# Designing a minibinder for an exposed strand of a VOC family protein

How can a small protein grip a strand on which acidic and greasy side chains lie side by side? Its backbone needs hydrogen-bond partners, its nonpolar groups need cover, and its carboxylates need water or positive charge. This is the problem posed by a site on a VOC family protein from Actinomycetes, approached here with a 74-residue minibinder.

Target sequence: MGDRSAASPADGSGPPRLDGVHHLKLPVTDLARSLEWYRSRLGYEVDIEFVEQGTLMGYALRHPAGGPMLALRLDPERAVAAAGFDYFAIGVPGKSAIEELAARLTALGESHAGVHFATIGWILPELHDPDGHEVRFYTTAHHTDTGADPLRVDDPRETAARRAAAAGETP

Starting binder: TIRLVFDDDDPEAARLELYARLKDEDARIAEAAADFFADYPGDDATLTLRSAGKTFDITAVRDDGRNTVDITIR

Predicted structure:
Amino acid sequence: MGDRSAASPADGSGPPRLDGVHHLKLPVTDLARSLEWYRSRLGYEVDIEFVEQGTLMGYALRHPAGGPMLALRLDPERAVAAAGFDYFAIGVPGKSAIEELAARLTALGESHAGVHFATIGWILPELHDPDGHEVRFYTTAHHTDTGADPLRVDDPRETAARRAAAAGETP
Amino acid sequence: TIRLVFDDDDPEAARLELYARLKDEDARIAEAAADFFADYPGDDATLTLRSAGKTFDITAVRDDGRNTVDITIR
Repeated sequence: MGDRSAASPADGSGPPRLDGVHHLKLPVTDLARSLEWYRSRLGYEVDIEFVEQGTLMGYALRHPAGGPMLALRLDPERAVAAAGFDYFAIGVPGKSAIEELAARLTALGESHAGVHFATIGWILPELHDPDGHEVRFYTTAHHTDTGADPLRVDDPRETAARRAAAAGETP
Repeated sequence: TIRLVFDDDDPEAARLELYARLKDEDARIAEAAADFFADYPGDDATLTLRSAGKTFDITAVRDDGRNTVDITIR
């Protein structure tokens, strides 16, 4: 891999070094309900259980097959305030994987919008956890993933135009 | 069973020693414990962490300018 850290933090010329997403912390109204949902729908497992001042307050969850670490935190006020938040997406390797995920969720009785053709890859939107927080998925593989170049990403303007044309029918 | 004793004057040093002592047992547990007590103002506190079949009971008691932290692994 030709990835060089082109800018050393020691010379001060580049952006600060960051190291990905450590975890996503999700407020919930009911820890047992949410734990079972993330376990059964997405395959998460408990890594650490937190009992604070005698009260079960949270879980750190790990994913055995590539999902990001999640933390569930008992916080009913924040969980209600965050309902409808939809600004993150969990990566899924490719089109086949995201289609299998959608089929699994449907078989489990979950409502979602199905797999859609997006600007760069495929998305699975409108799945909601028990507190109404959207858990979105986006493929890390691109539409033209031949493994070589910027063409792994479709021209966003052409993709947006195609989606706009497809979405031009309004009820 | 591990007991740590700290002065109230240096809560960051207390958290660092808690982390250092637990790190050899389980680094993730050490981080979680240090983070919990970073937000706690130094009165009595209890934290129980369960991971990989182990239970870490951590009890902090403040008395007259000193904090005692007891750690039990079971």

All structures and binding outcomes here are computed and would need experimental confirmation.

The target's strand runs through Asp47, Ile48, Glu49, Phe50, Val51 and Glu52 into a loop at Gln53, with Arg73 on another strand. The binder's second strand pairs with this stretch, backbone to backbone, while its second helix lies over the target's Ile48, Phe50 and Glu52. Each candidate is compared with its parent, the best design so far. Mutations always refer to the binder.

## The binder's third strand

What does K54R do to the starting design? Computed binding goes up. Neither lysine nor arginine makes steady contact with the target from this position, and the charge is unchanged. Elsewhere, binder Tyr40 loses its hydrogen bond to target Gln53, so the contacts do not explain the gain. This candidate becomes the parent.

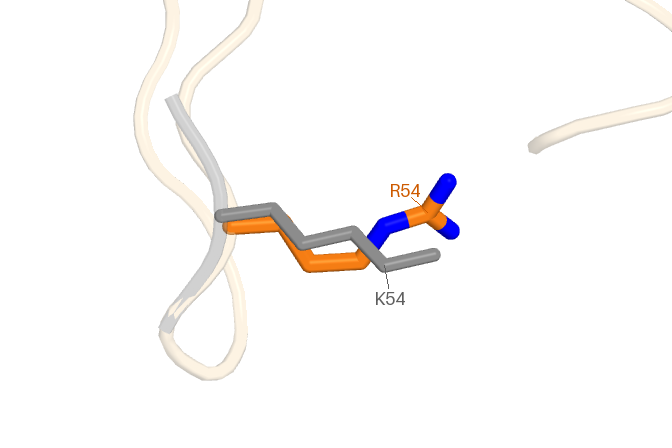
K54R is shown with no target residue close enough to draw; close-ups color the old side chain gray, the new one orange and target residues blue. Dashes in these pictures mark polar contacts in a single prediction; some don't hold up in repeat predictions, and the text doesn't count them.

## Where helix and strand meet the target

How does A32L+L47W+L49K fare? Predicted affinity is far lower, and the binder has no reliable placement. In the parent, helix residue Ala32 touches target Phe50, while strand residues Leu47 and Leu49 rest on target Glu52 and on Ile48 and Phe50, respectively. Lysine brings charge to a greasy patch, and the other mutations add bulk. Any of these could be responsible, and the parent stays.

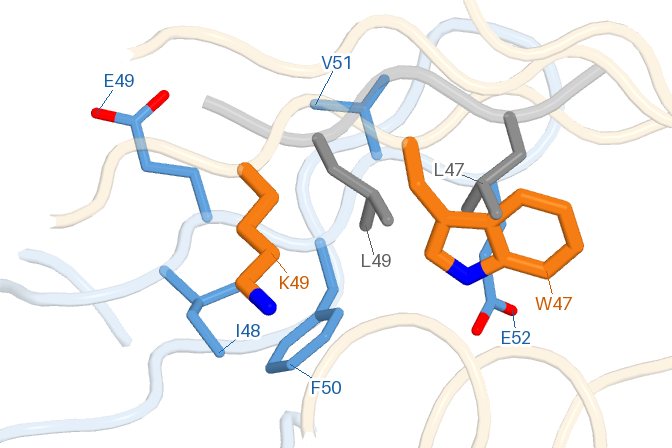
L49K and L47W are shown with target Ile48, Glu49, Phe50, Val51 and Glu52.

What about R21A+E25D+F36Y, spread over both helices? It comes out far behind in the prediction. Binder positions 21 and 25 have no steady target contact before or after. Phe36 lies against target Glu52 and Gln53, whereas Tyr36 keeps only Glu52. That loss is a plausible cause, although the first-helix mutations could also affect the fold.

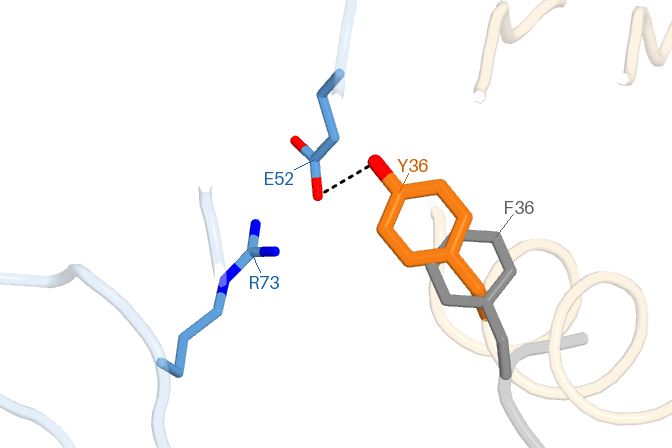
F36Y is shown near target Glu52 and Arg73, with the old binder overlaid on the new pose.

What follows from Y40F+L49A+A52L? Computed binding drops sharply, leaving no trustworthy pose. The parent's loop residue Tyr40 leans on target Gln53, and its Ala52, in another loop, grazes target Asp47. Shortening Leu49 probably uncovers target Ile48 and Phe50, but the missing hydroxyl at 40 and the bulk at 52 may contribute.

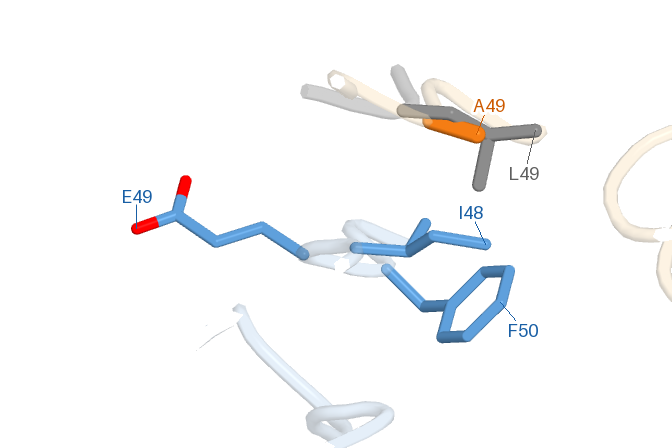
L49A is shown beside target Ile48, Glu49 and Phe50.

And Y40F+L47A+L49I? This combination is computed to be strongly unfavorable, again without a dependable pose. Alanine has little reach toward target Glu52, which binder Leu47 touches. Isoleucine is as greasy as leucine but branches nearer the backbone, so it may fit target Ile48 and Phe50 differently. Neither effect can be separated from that of Y40F.

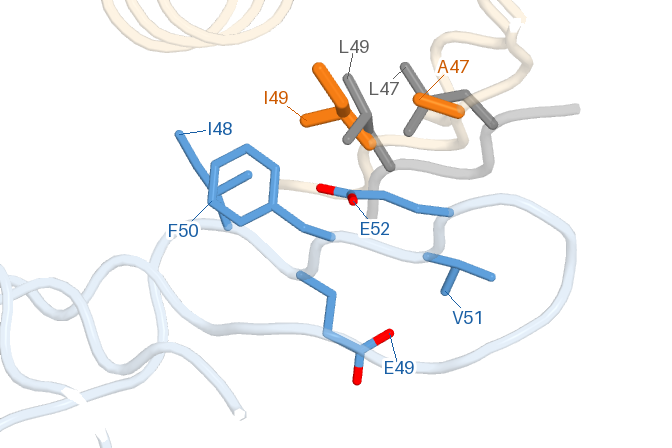
L49I and L47A are shown along the target strand from Ile48 to Glu52.

How does R28L+F36Q+L49F compare? Predicted affinity falls a long way, and the binding position becomes uncertain. The parent's helix residue Arg28 forms a salt bridge with target Asp47 and touches Ile48; leucine cannot supply that charge. The candidate also removes the ring lying on target Glu52 and Gln53 and places a larger side chain at binder position 49. No single mutation can be blamed.

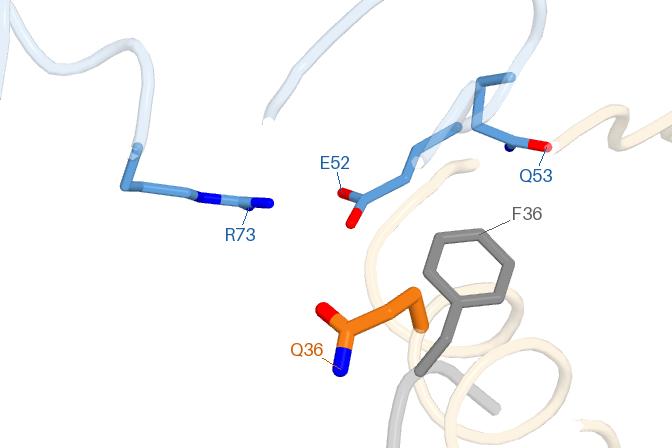
F36Q is shown near target Glu52, Gln53 and Arg73, with the variant overlaid on its parent's pose.

## The second helix

What happens with I29V alone? Computed binding goes down. Binder Ile29 sits against target Ile48, which valine, one carbon shorter, only brushes. Binder Ser51 also loses its packing on that residue, and Tyr40 leaves target Gln53, although binder Asp44 gains a backbone hydrogen bond there. The likely lesson is that covering target Ile48 takes isoleucine's reach.

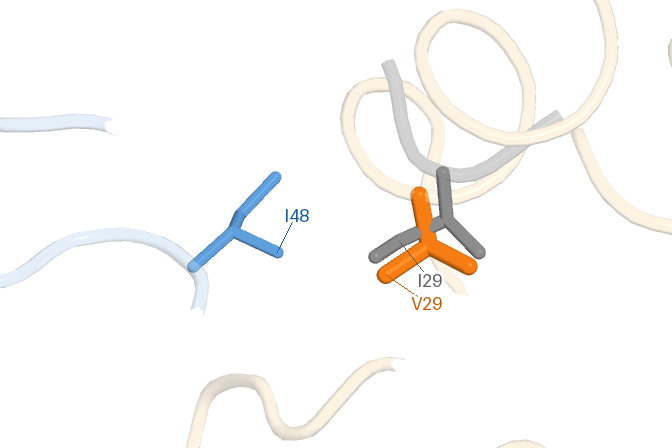
I29V is shown next to target Ile48.

What does F36Y do by itself? Predicted affinity is lower. Tyrosine again keeps target Glu52 and loses Gln53, and new packing between binder Arg28 and target Asp47 does not make up the difference. Since tyrosine is phenylalanine plus a hydroxyl, that group presumably shifts the ring or is costly to shield from water.

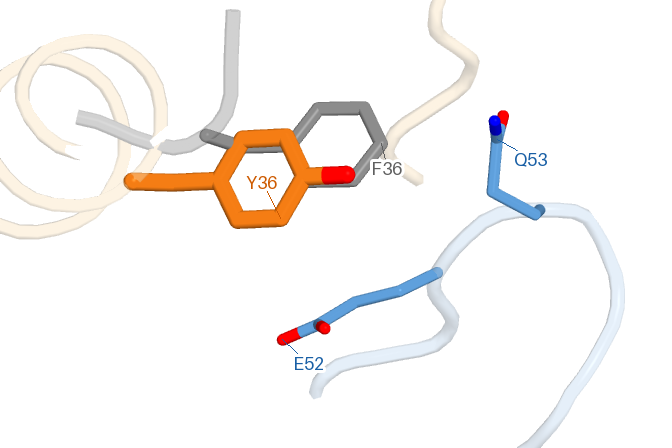
F36Y is shown with target Glu52 and Gln53.

## The paired strands and their flanks

How does L49A+R50S, in the second strand, turn out? It comes out far behind in the prediction. Ala49 still touches target Phe50 but no longer reaches Ile48. Ser50 preserves the backbone hydrogen bonding to target Glu49 while giving up arginine's salt bridge and packing with it. Backbone pairing thus seems insufficient without the side chains, though their separate shares are unknown.

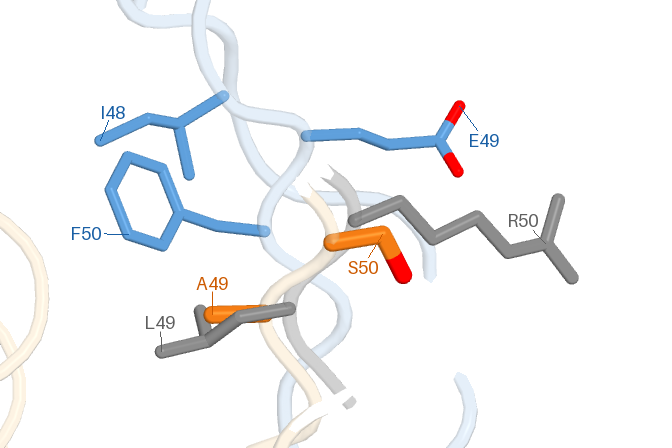
R50S and L49A are shown opposite target Ile48, Glu49 and Phe50.

What is the effect of D39R+T48I+R66L? Predicted affinity is higher. Helix residue Asp39 has no steady target contact, but Arg39 forms a salt bridge with target Glu52, despite approaching the like charge of target Arg73. Binder Ile48 keeps threonine's backbone bonding and packing with target Val51 and offers it a greasier surface. Position 66, on the fourth strand, stays out of contact. The salt bridge and the nonpolar match are both plausible contributors, and all three mutations pass into the new parent.

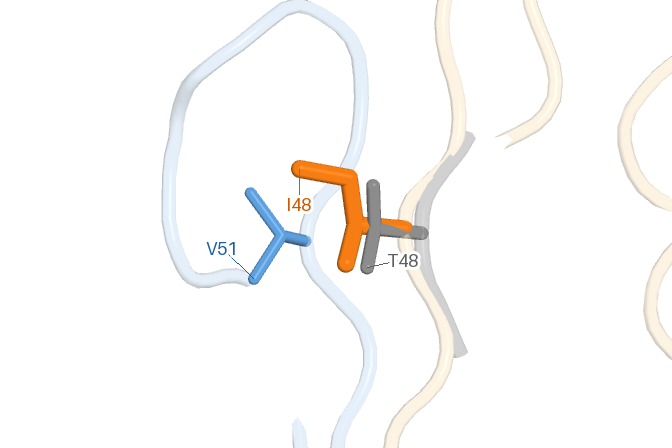
T48I is shown beside target Val51.

On this parent, what does the helix pair A34G+F36Y do? Computed binding goes down steeply. Tyr36 touches target Glu52 without reaching Gln53, and binder Tyr40 also loses Gln53, while binder Asp44 gains a backbone hydrogen bond to it. Position 34 has no steady target contact, but glycine tends to loosen helices and may add to the cost.

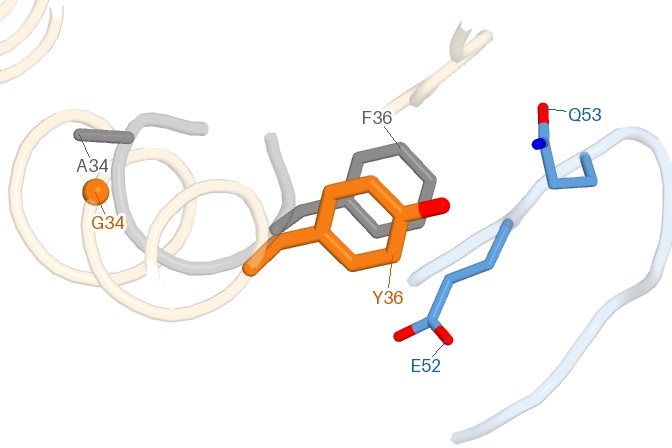
F36Y and A34G are shown with target Glu52 and Gln53.

What about L47Y in the second strand? It is computed to be very unfavorable. Binder Leu47 touches target Glu52, while tyrosine spreads across target Phe50, Val51 and Glu52. Meanwhile, binder Tyr40 comes away from target Gln53. The larger ring may displace its neighbors, a reminder that broader contact need not mean a better fit.

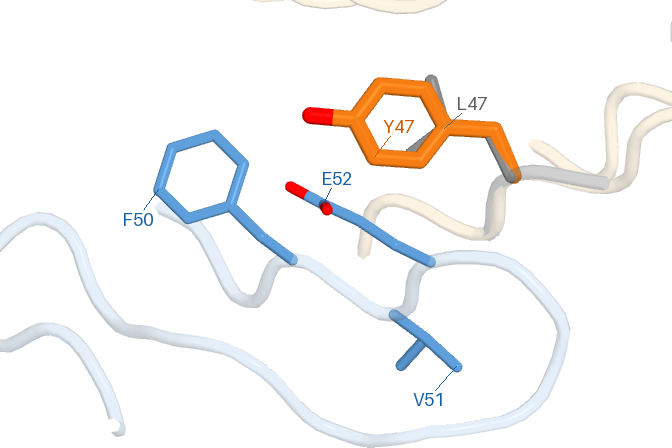
L47Y is shown against target Phe50, Val51 and Glu52.

## Around target Asp47 and Ile48

How does R28Q+I29M+S51A fare? Predicted affinity is much lower, with no credible pose. Glutamine cannot form binder Arg28's salt bridge to target Asp47, and alanine lacks the hydroxyl with which binder Ser51 bonds to that residue's backbone. Methionine also replaces Ile29 against target Ile48 with a more flexible chain. Together, these probably loosen this end of the interface.

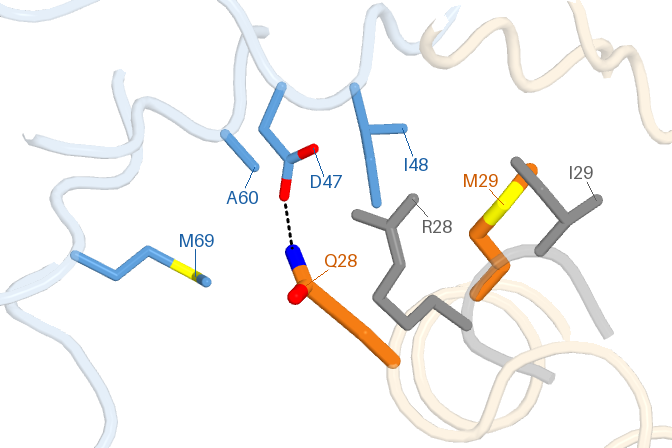
R28Q and I29M are shown with target Asp47, Ile48, Ala60 and Met69.

## The binder's periphery

What does R62A, on the third strand, change? Computed binding stays about level. Neither side chain contacts the target steadily, so this positive charge appears dispensable. The parent is kept.

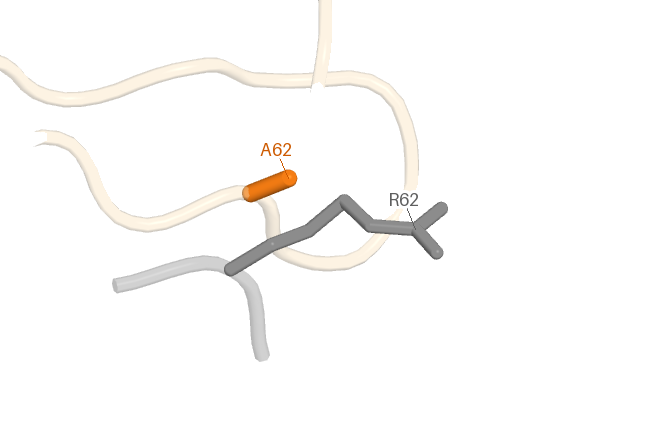
R62A is shown with no target residue near enough to draw.

And L16R+A52G? The candidate roughly ties with its parent in the prediction. Position 16, in the first helix, has no steady target contact either way, and binder Gly52 skims target Asp47 just as alanine does. With the interface essentially unaltered, neither mutation is carried forward.

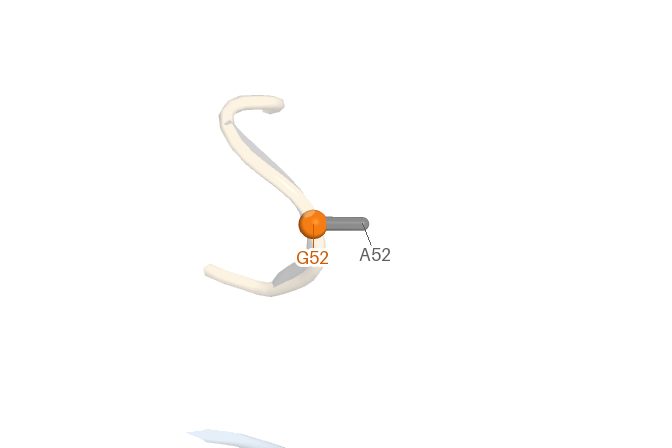
A52G is shown with no target residue within drawing range.

## Around target Val51, Glu52 and Gln53

What does F36Y alone do now that binder Arg39 is present? Predicted affinity is far lower. The ring once more holds target Glu52 and loses Gln53. Binder Tyr40 also loses Gln53 and binder Leu47 loses Glu52, although binder Asp44 gains a backbone hydrogen bond to Gln53. The penalty is larger than on the earlier parent, perhaps because more of the surrounding packing is disturbed.

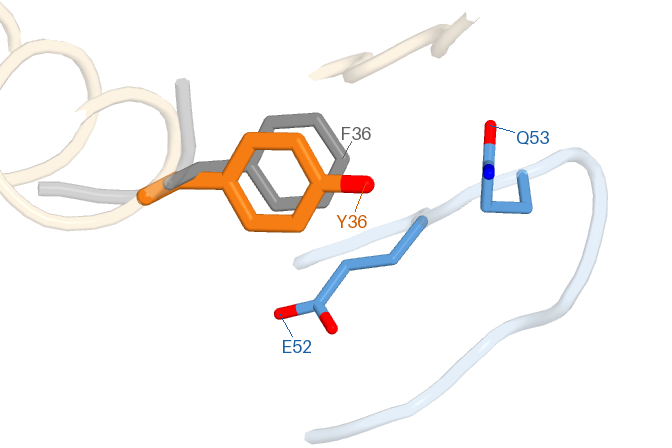
F36Y is shown beside target Glu52 and Gln53.

How does A32I+T46D+I48V compare? It comes out behind in the prediction. Binder Ile32 still touches target Phe50, and Val48 retains the backbone bonding and packing with target Val51. Binder Asp46 keeps the backbone-mediated bonds to target Gln53 but loses threonine's side-chain hydrogen bond to it. That loss, or the added negative charge beside an acidic strand, may matter, as may the size changes at 32 and 48.

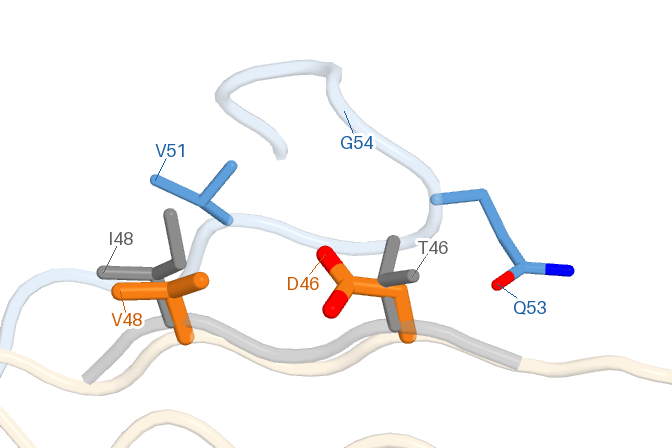
T46D and I48V are shown with target Val51, Gln53 and Gly54.

## The binder's amino-terminal region

What comes of T1S+D8A? Computed binding goes up. Both positions lie in loops and have no steady target contact before or after, so the contacts offer no explanation. Both mutations are kept.

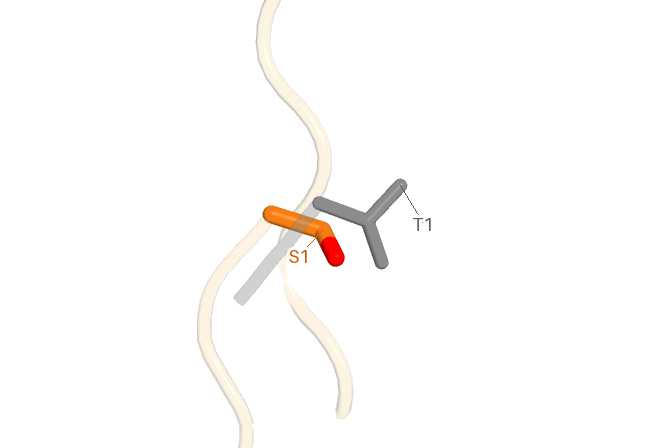
T1S is shown with no target residue close enough to appear.

## What the target wants from a binder

That candidate is the best overall, combining T1S, D8A, D39R, T48I, K54R and R66L. It comes out far ahead of the starting design in the prediction, and its interface is modelled with confidence.

Final binder: SIRLVFDADDPEAARLELYARLKDEDARIAEAAADFFARYPGDDATLILRSAGRTFDITAVRDDGLNTVDITIR

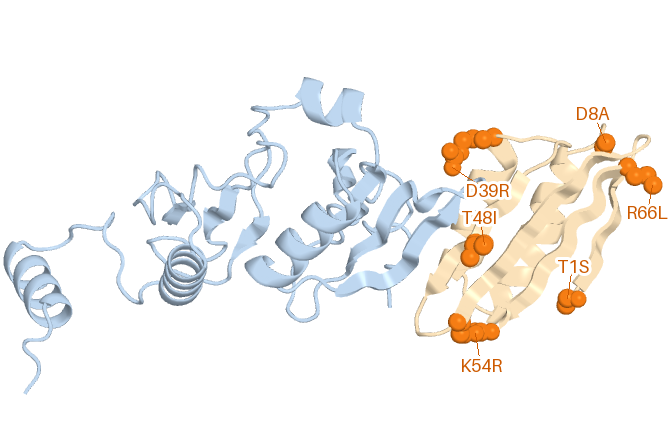
The whole final complex shows the target in pale blue, the binder in pale orange and the side chains that differ from the start as orange spheres.

The predictions favor a binder strand whose positions 46, 48 and 50 pair with the backbone of target Gln53, Val51 and Glu49, with binder Ser51 bonding to the backbone of target Asp47.

They also favor closely fitted nonpolar side chains. Binder Ile29 and Leu49 cover target Ile48, Ala32 and Leu49 meet target Phe50, and binder Ile48 lies on target Val51. Binder Phe36, Tyr40 and Leu47 pack around target Glu52 and Gln53. Single mutations give the clearest support for isoleucine at 29, phenylalanine at 36 and leucine at 47.

Around this packing, the favored design answers the target's acids with arginine: binder Arg28 for Asp47, Arg50 for Glu49 and Arg39 for Glu52. These positions change only in combination with others, so their individual value remains an inference.

The predictions argue against valine at binder position 29 and tyrosine at 36 or 47. Less directly, they discourage replacing Leu49 or removing the arginines that face the target's acids.